Scientist: The target is the CopG family transcriptional regulator / antitoxin EndoAI from Bacillota, possibly just one domain of it: MVTLEQKLQQEVIGSCEIAEKEYGCNMTRFLETINRFGIVRTAQEIFRKGRTSDCFNKLVEARVLELTMEATIVKAQYAELFTDEEVNYCYDLLCEKGYY

The starting antibody Fv, with heavy (HC) and light (LC) chains each numbered sequentially, is: VH: EVQLQESGPSLVKPSQTLSLTCSVTGDDYGYSVVSWIRKFPGNKLEYMGYIKGDGNTFYHPSLKSRISITRDTSKNQYYLQLNSVTTEDTATYYCARGIYPYWGQGTSVTVSS VL: DIVLTQSPATLSVTPGDSVSLSCRASQSVRTRLHWYQQKSHESPRLLIKYASKLISGIPSRFSGSGSGTDFTLSINSVETEDFGMYFCQQLFEEPLTFGGGTKLEIK

Backbone model:
């Protein structure tokens, strides 16, 4: 049985692999952090620092924002893993970049 | 300074296909969610659907069998096609950039014999 | 589908009155609820995003509150330009839906 957090983590890792292979992203540090602390804690630290996930700007330029952690987190099925403030941070960022 | 302008026929006969165009200017990125929303007589709003930057679409389930949203990225134009219209499709149709911040002026469409 | 129920359907007031408009969701939308104003012959204008965040350029007499299922748009000291339709919209899950609207009219 896969938990909701594990499902989110698997989806984000899969997107990172695509970003590395097809868009030349360096996701090594991000993936190591996810492996060590899990996706939820990793994401929350990024939000607390006011940052974006690794390679975000390159993925904006390539117009494949669906591959970002931010675009994955805002999906309704994952909303309960985060506070409203955390989800709305991602939503606003994606809207600023024209994804939403 | 994104601007959206809807265009298309103001009168369509029942059973025909309604075709509308949304022309977007002031957005040089070419990466936009474009939504179609309609306002019925009596001020009721319906979110019809949208097309994402990657070309994937979402359609309201009640419209899914007869709606199509497409685009031409070289022209920065977005298209709504609604098949088999009835008088109940009479509405003002809006396109919007994103899911909330920039709406077009709207175009009034009457479905009548 | 998430149903948004706005009340009252019509609210008749004199300029200077303070008013509250209600939007109730059929299930929790957390804070992913927006408020729009639409005047006659105009496109909807976004007033409040995420239940309570005032949009830049919107007068401070407008405010929003609530989370989950119960939301309120407040107008402190209504001005003559405020008359028109007000809609809530949920962005929690697809299909995205609107409330039925509240008409704010002069008494």
């Amino acid at each position: 049985m896969v938990t909701l957090e594990q499902k989110l983590q698997q989806e984000v890792i899969g997107s990172c692999e695509i970003a590395e292979k097809e868009y030349g992203c360096n996701m090594t540090r991000f993936l190591e952090t996810i492996n060590r602390f899990g996706i939820v804690r990793t994401a929350q630290e990024i939000f607390r620092k006011g940052r974006t996930s690794d390679c975000f700007n390159k993925l904006v330029e390539a117009r494949v924002l669906e591959l970002t952690m931010e675009a994955t987190i805002v999906k309704a099925q994952y909303a309960e893993l985060f506070t409203d403030e955390e989800v709305n941070y991602c939503y606003d960022l994606l809207c600023e970049k024209g994804y939403y | 300074e994104v601007q959206l302008q809807e265009s298309g026929p103001s009168l369509v006969k029942p059973s025909q296909t309604l075709s509308l165009t949304c022309s977007v200017t002031g957005d040089d990125y070419g990466y936009s969610v474009v939504s179609w929303i309609r306002k019925f007589p009596g001020n009721k709003l319906e979110y019809m659907g949208y097309i994402k930057g990657d070309g994937n679409t979402f359609y309201h389930p009640s419209l899914k069998s007869r709606i199509s949203i497409t685009r031409d990225t070289s022209k920065n134009q977005y298209y709504l096609q609604l098949n088999s219209v009835t008088t109940e499709d009479t509405a003002t149709y809006y396109c919007a950039r994103g899911i909330y911040p920039y709406w077009g002026q709207g175009t009034s469409v009457t479905v009548s014999s | 589908d998430i149903v948004l129920t706005q009340s009252p359907a019509t609210l008749s007031v004199t300029p200077g009155d303070s008013v509250s408009l209600s939007c109730r969701a059929s299930q929790s939308v957390r804070t992913r609820l927006h408020w729009y104003q639409q005047k006659s012959h105009e496109s909807p204008r976004l007033l409040i995003k995420y239940a309570s965040k005032l949009i830049s350029g919107i007068p401070s007499r407008f405010s929003g509150s609530g989370s989950g299922t119960d939301f309120t748009l407040s107008i402190n000291s209504v001005e003559t330009e405020d008359f028109g339709m007000y809609f809530c919209q949920q962005l929690f899950e697809e299909p995205l839906t609107f409330g039925g609207g509240t008409k704010l009219e002069i008494k």

Colleague: Every structure and effect here is a prediction, and none rests on a binding measurement.

Scientist: What happens with LC R32I and LC F92M together?

Colleague: The design ranks worse, with no reliable pose. R32, in CDR-L1, originally hydrogen-bonds to target Y91 and lies against it, while F92, in CDR-L3, has no steady contact. Isoleucine cannot supply that hydrogen bond, though either change could be responsible.

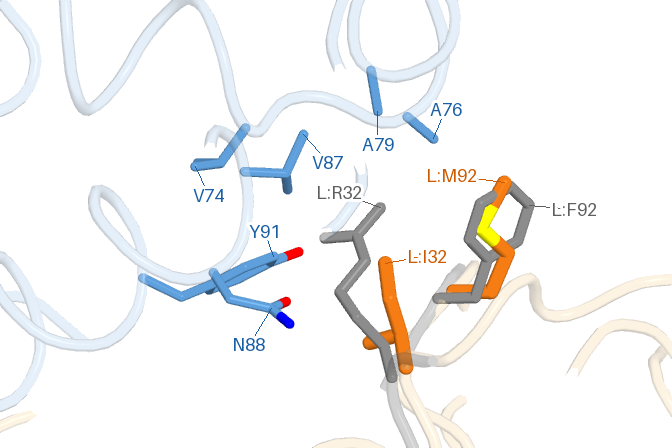
LC R32I and F92M near target A76, A79 and Y91, with old side chains gray, new ones orange and the target blue. Here and below, any dashes link polar atoms that lie close in one sampled model; some don't hold up in repeat predictions, and the text doesn't count them.

Scientist: And LC R32E alone?

Colleague: Computed binding goes down, and the pose is again uncertain. Glutamate is shorter and oppositely charged, so target Y91 probably favors arginine's reach and flat, positive tip.

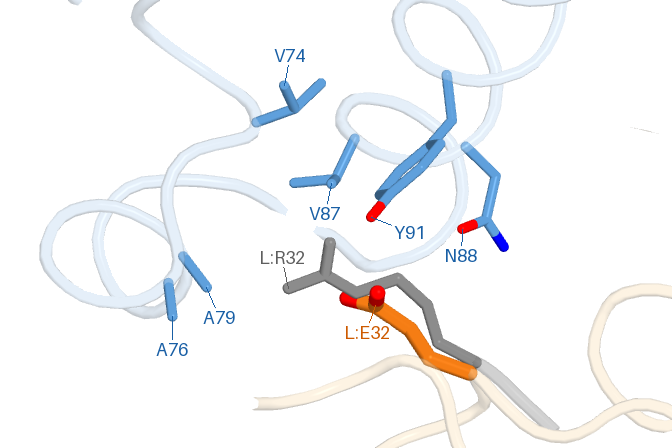
LC R32E laid onto the earlier pose, near target V74, N88 and Y91.

Scientist: What about HC G30H with LC K49N?

Colleague: That ranks lower, without a dependable pose. G30, in CDR-H1, only grazes target R63, but framework K49 forms a salt bridge with target D92. Neutral asparagine gives up that charge pairing, a plausible cost.

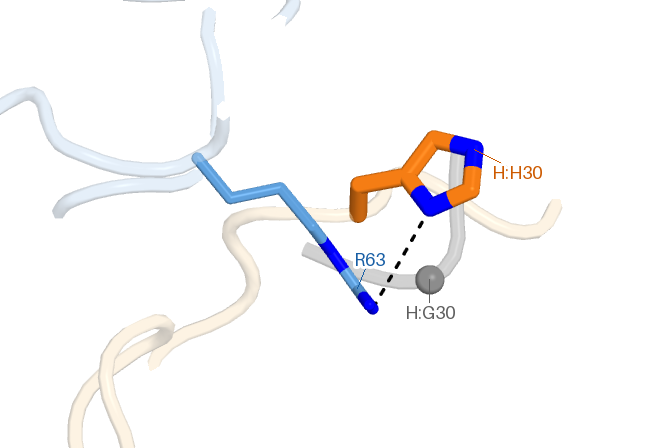
HC G30H beside target R63.

Scientist: How do HC D54E and LC R32W fare?

Colleague: They are predicted to weaken binding, and the placement is unclear. D54, in CDR-H2, sits near the like-charged target E66, and glutamate keeps that negative charge. Tryptophan replaces the arginine on target Y91 with a bulky, neutral ring system.

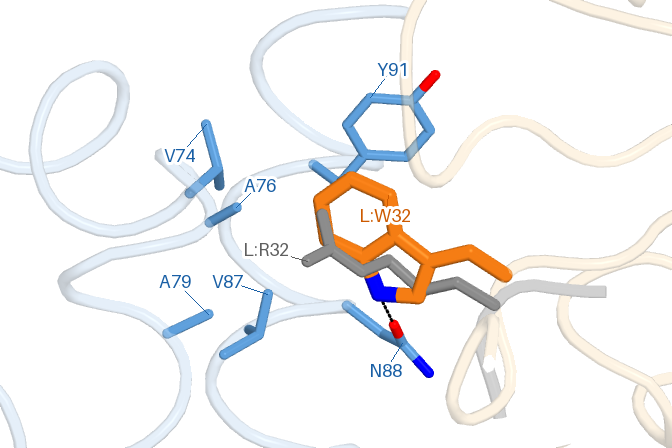
LC R32W near target V74, N88 and Y91.

Scientist: Suppose we combine HC Y31F and LC R30S.

Colleague: The design ranks worse and yields no trustworthy pose. Y31, in CDR-H1, rests against target R63, and phenylalanine keeps the ring. R30, in CDR-L1, forms a salt bridge with target D84 and hydrogen-bonds to the backbone of target A79 and F82. Serine is probably too short to cover those, and it lacks the charge.

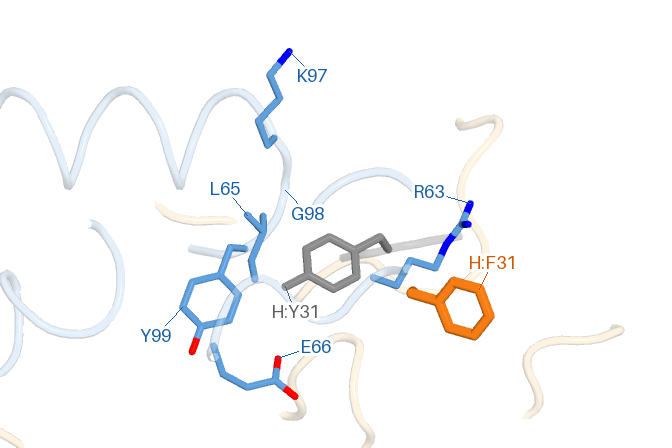
HC Y31F laid onto the earlier pose, near target R63, E66 and Y99.

Scientist: What does HC G30K do?

Colleague: Computed binding goes up, making this the best design so far. Glycine brushes target R63, and lysine has no steady target contact, so the contacts don't explain the gain.

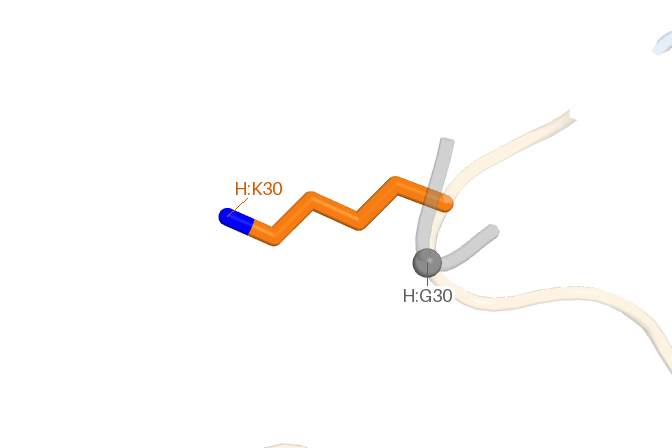
HC G30K, with the old binder laid onto the new pose and no target residue close enough to draw.

Scientist: Keeping K30, what if we add HC G53P and HC Y100S?

Colleague: The design ranks higher, and both are carried forward. In CDR-H2, glycine hardly reaches the target, whereas proline nestles against target R63 and Y99 and may stiffen the loop. In CDR-H3, serine gives up tyrosine's hydrogen bond to target D92 and its packing on target C95.

Nearby, HC Y29 settles against target R63 and HC S32 against target G98, while HC K52 and I99 lose packing on target Y99 and Y100, respectively. Neither change can be credited alone.

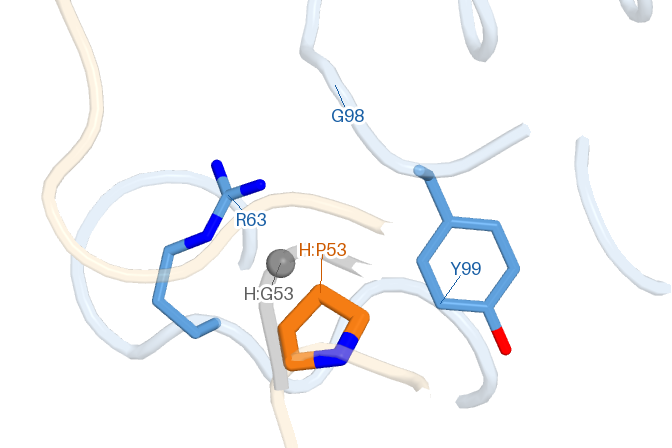
HC G53P with target R63, G98 and Y99.

Scientist: And HC S32D with HC G98P?

Colleague: This ranks lower than the best design so far. Proline in CDR-H3 gains packing on target Y100, and HC I99 reaches target C95. But aspartate in CDR-H1 loosens serine's contact with target G98, and HC Y29 comes away from target V60, R63 and K97. The positive HC K30 and R71 also end up near target R63. The CDR-H1 losses may outweigh the gains.

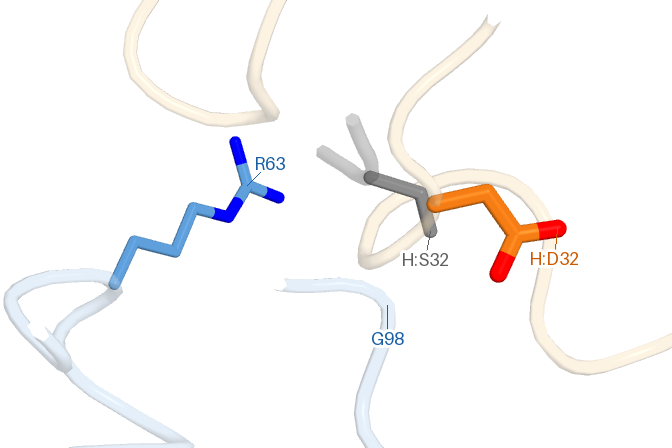
HC S32D near target R63 and G98.

Scientist: What comes of HC Y29A and LC R32K?

Colleague: Computed binding drops sharply, with no reliable pose. Alanine removes the ring lying on target V60, R63 and K97. R32 now bonds to the backbone of target V74 while packing on target Y91, and lysine keeps its charge but lacks the flat, branched tip. Either loss could matter.

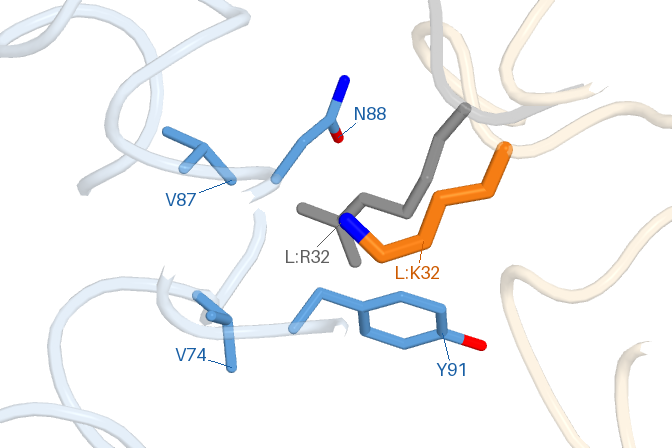
LC R32K near target V74 and Y91.

Scientist: How about LC K49P with LC L91F?

Colleague: That ranks far worse, and the pose is unresolved. Proline removes the salt bridge to target D92 and may distort the framework. In CDR-L3, phenylalanine replaces a leucine that packs on target Y91, but the pairing hides its own effect.

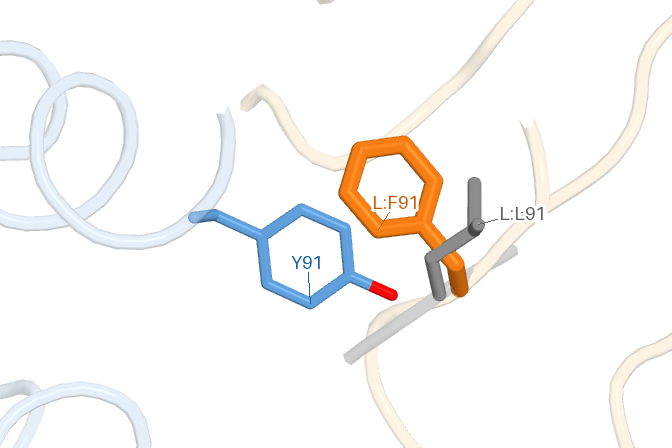
LC L91F beside target Y91.

Scientist: And HC D54E with LC R32Y?

Colleague: They are predicted to weaken binding greatly, leaving no dependable pose. The negative charge facing target E66 remains, and tyrosine is unlikely to reproduce arginine's combined hold on target V74 and Y91.

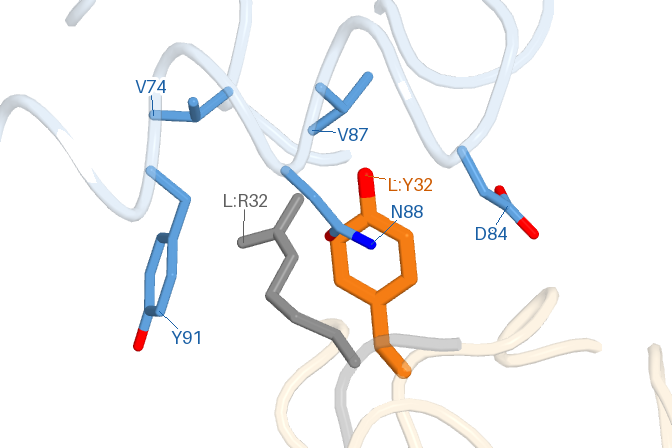
LC R32Y near target V74, D84 and Y91.

Scientist: What about HC R97L and LC Y50F?

Colleague: The design ranks much lower. Leucine in CDR-H3 loses arginine's hydrogen bond to the backbone of target C95. Phenylalanine in CDR-L2 still packs on target N88, Y91 and D92, but without the hydroxyl, the hydrogen bonds to D92 disappear. HC Y29 also loses its packing, although HC I99 regains target Y100. Greasy contact alone seems a poor substitute for these polar links.

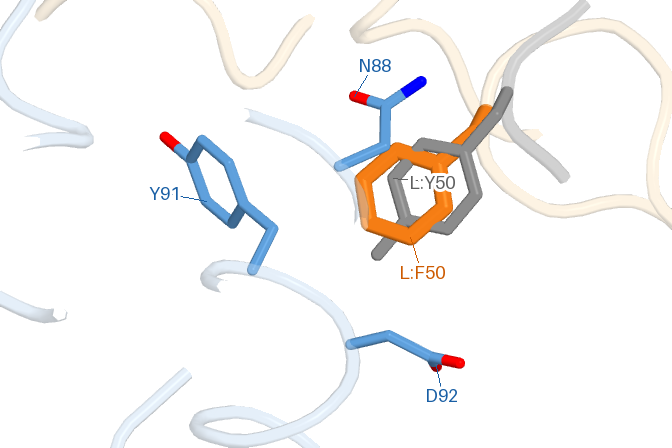
LC Y50F with target N88, Y91 and D92.

Scientist: What does HC K52R do by itself?

Colleague: Computed binding is essentially unchanged, so K52 stays. Lysine only skims target Y99, whereas arginine hydrogen-bonds to it and packs against it. HC I99 gains target Y100, but HC P53 loses target Y99, so the gains and losses may cancel.

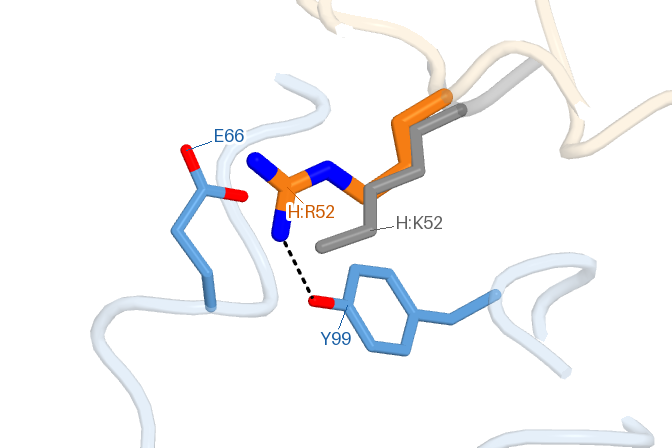
HC K52R near target E66 and Y99.

Scientist: Suppose we pair HC G98P with LC L91F.

Colleague: The design ranks far higher and becomes the best design so far. Proline packs on target Y100, which glycine scarcely reaches, and phenylalanine keeps leucine's contact with target Y91 using a broader, aromatic surface. HC R97 gains packing on target G98 and Y100, and HC I99 on target C95, plausibly because proline reshapes the loop. HC S32 loses its packing on target G98, and HC V33 its backbone bond there.

Both changes appear in lower-ranked designs with other partners, which casts suspicion on HC S32D and LC K49P. Neither is isolated here, though.

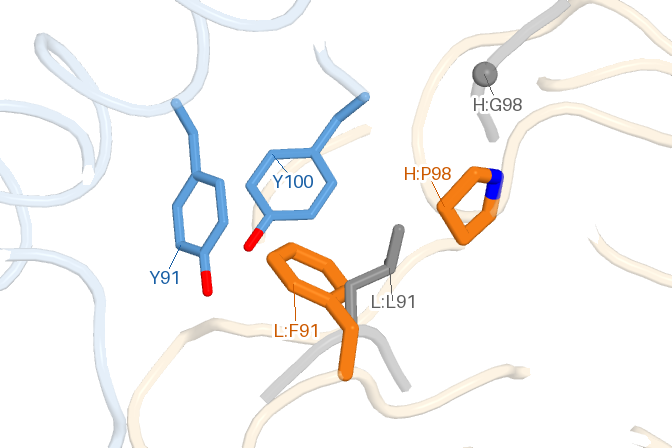
LC L91F and HC G98P with target Y91 and Y100.

Scientist: On that design, what about HC K52R with HC D54S?

Colleague: They are predicted to strengthen binding, and both are kept. Lysine has no steady contact, while arginine packs on target Y99 and bonds to its backbone. Serine replaces the like charge near target E66 with a hydrogen bond and makes a backbone bond with target R63. HC N56 also bonds to target E66, and HC V33 recovers its bond to target G98, though HC R97 loses its packing there.

Since K52R alone makes little difference in the earlier design, relief of repulsion is a likely contributor, but the two may cooperate.

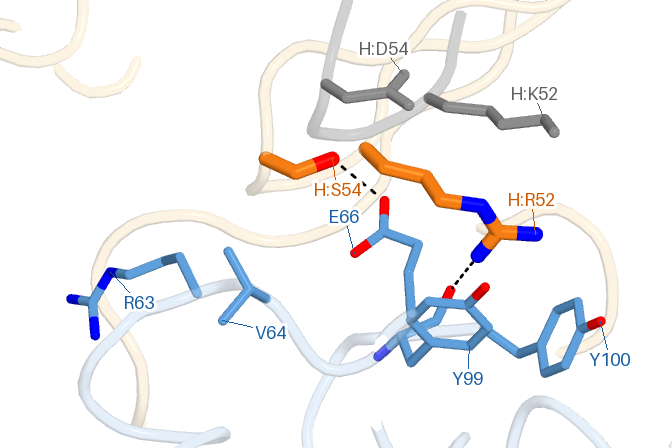
HC D54S and K52R with target R63, E66 and Y99.

Scientist: Which design is best overall?

Colleague: That one, which ranks far better than the start and has a confidently predicted interface. It carries HC G30K, K52R, G53P, D54S, G98P and Y100S, plus LC L91F: VH: EVQLQESGPSLVKPSQTLSLTCSVTGDDYKYSVVSWIRKFPGNKLEYMGYIRPSGNTFYHPSLKSRISITRDTSKNQYYLQLNSVTTEDTATYYCARPISPYWGQGTSVTVSS VL: DIVLTQSPATLSVTPGDSVSLSCRASQSVRTRLHWYQQKSHESPRLLIKYASKLISGIPSRFSGSGSGTDFTLSINSVETEDFGMYFCQQFFEEPLTFGGGTKLEIK

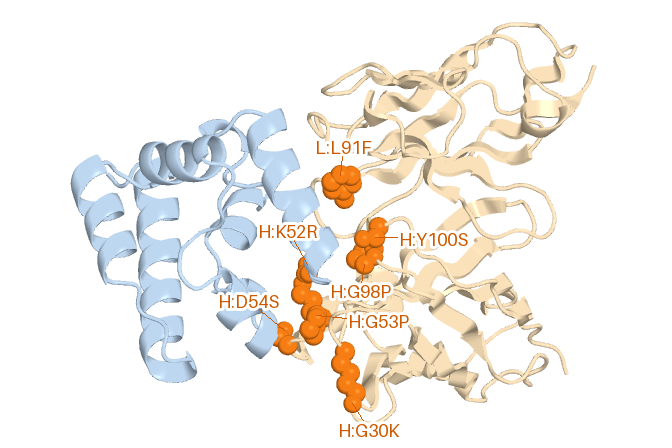
The final complex, with the target pale blue, the binder pale orange and side chains that differ from the start as orange spheres.

Scientist: So what does this target want from a binder?

Colleague: The predictions favor positive and hydrogen-bonding side chains along its acidic helix: LC R30 at target D84, and LC K49 and Y50 at target D92. Target Y91 is best served by arginine at LC 32, alongside the rings of LC Y50 and F91.

Around the target's C-terminal G98, Y99 and Y100, they favor close packing and backbone hydrogen bonds from HC V33, R52 and R97 through S100, including proline at 98. HC Y29 covers target V60 and K97, HC Y31 and P53 lie against target R63, and neutral, polar HC S54 and N56 suit target E66.

They argue against replacing LC R32, stripping the charge or hydroxyl that meets target D84 or D92, or leaving an acid facing target E66. Most of those lessons come from paired changes, so the evidence is most direct for LC R32.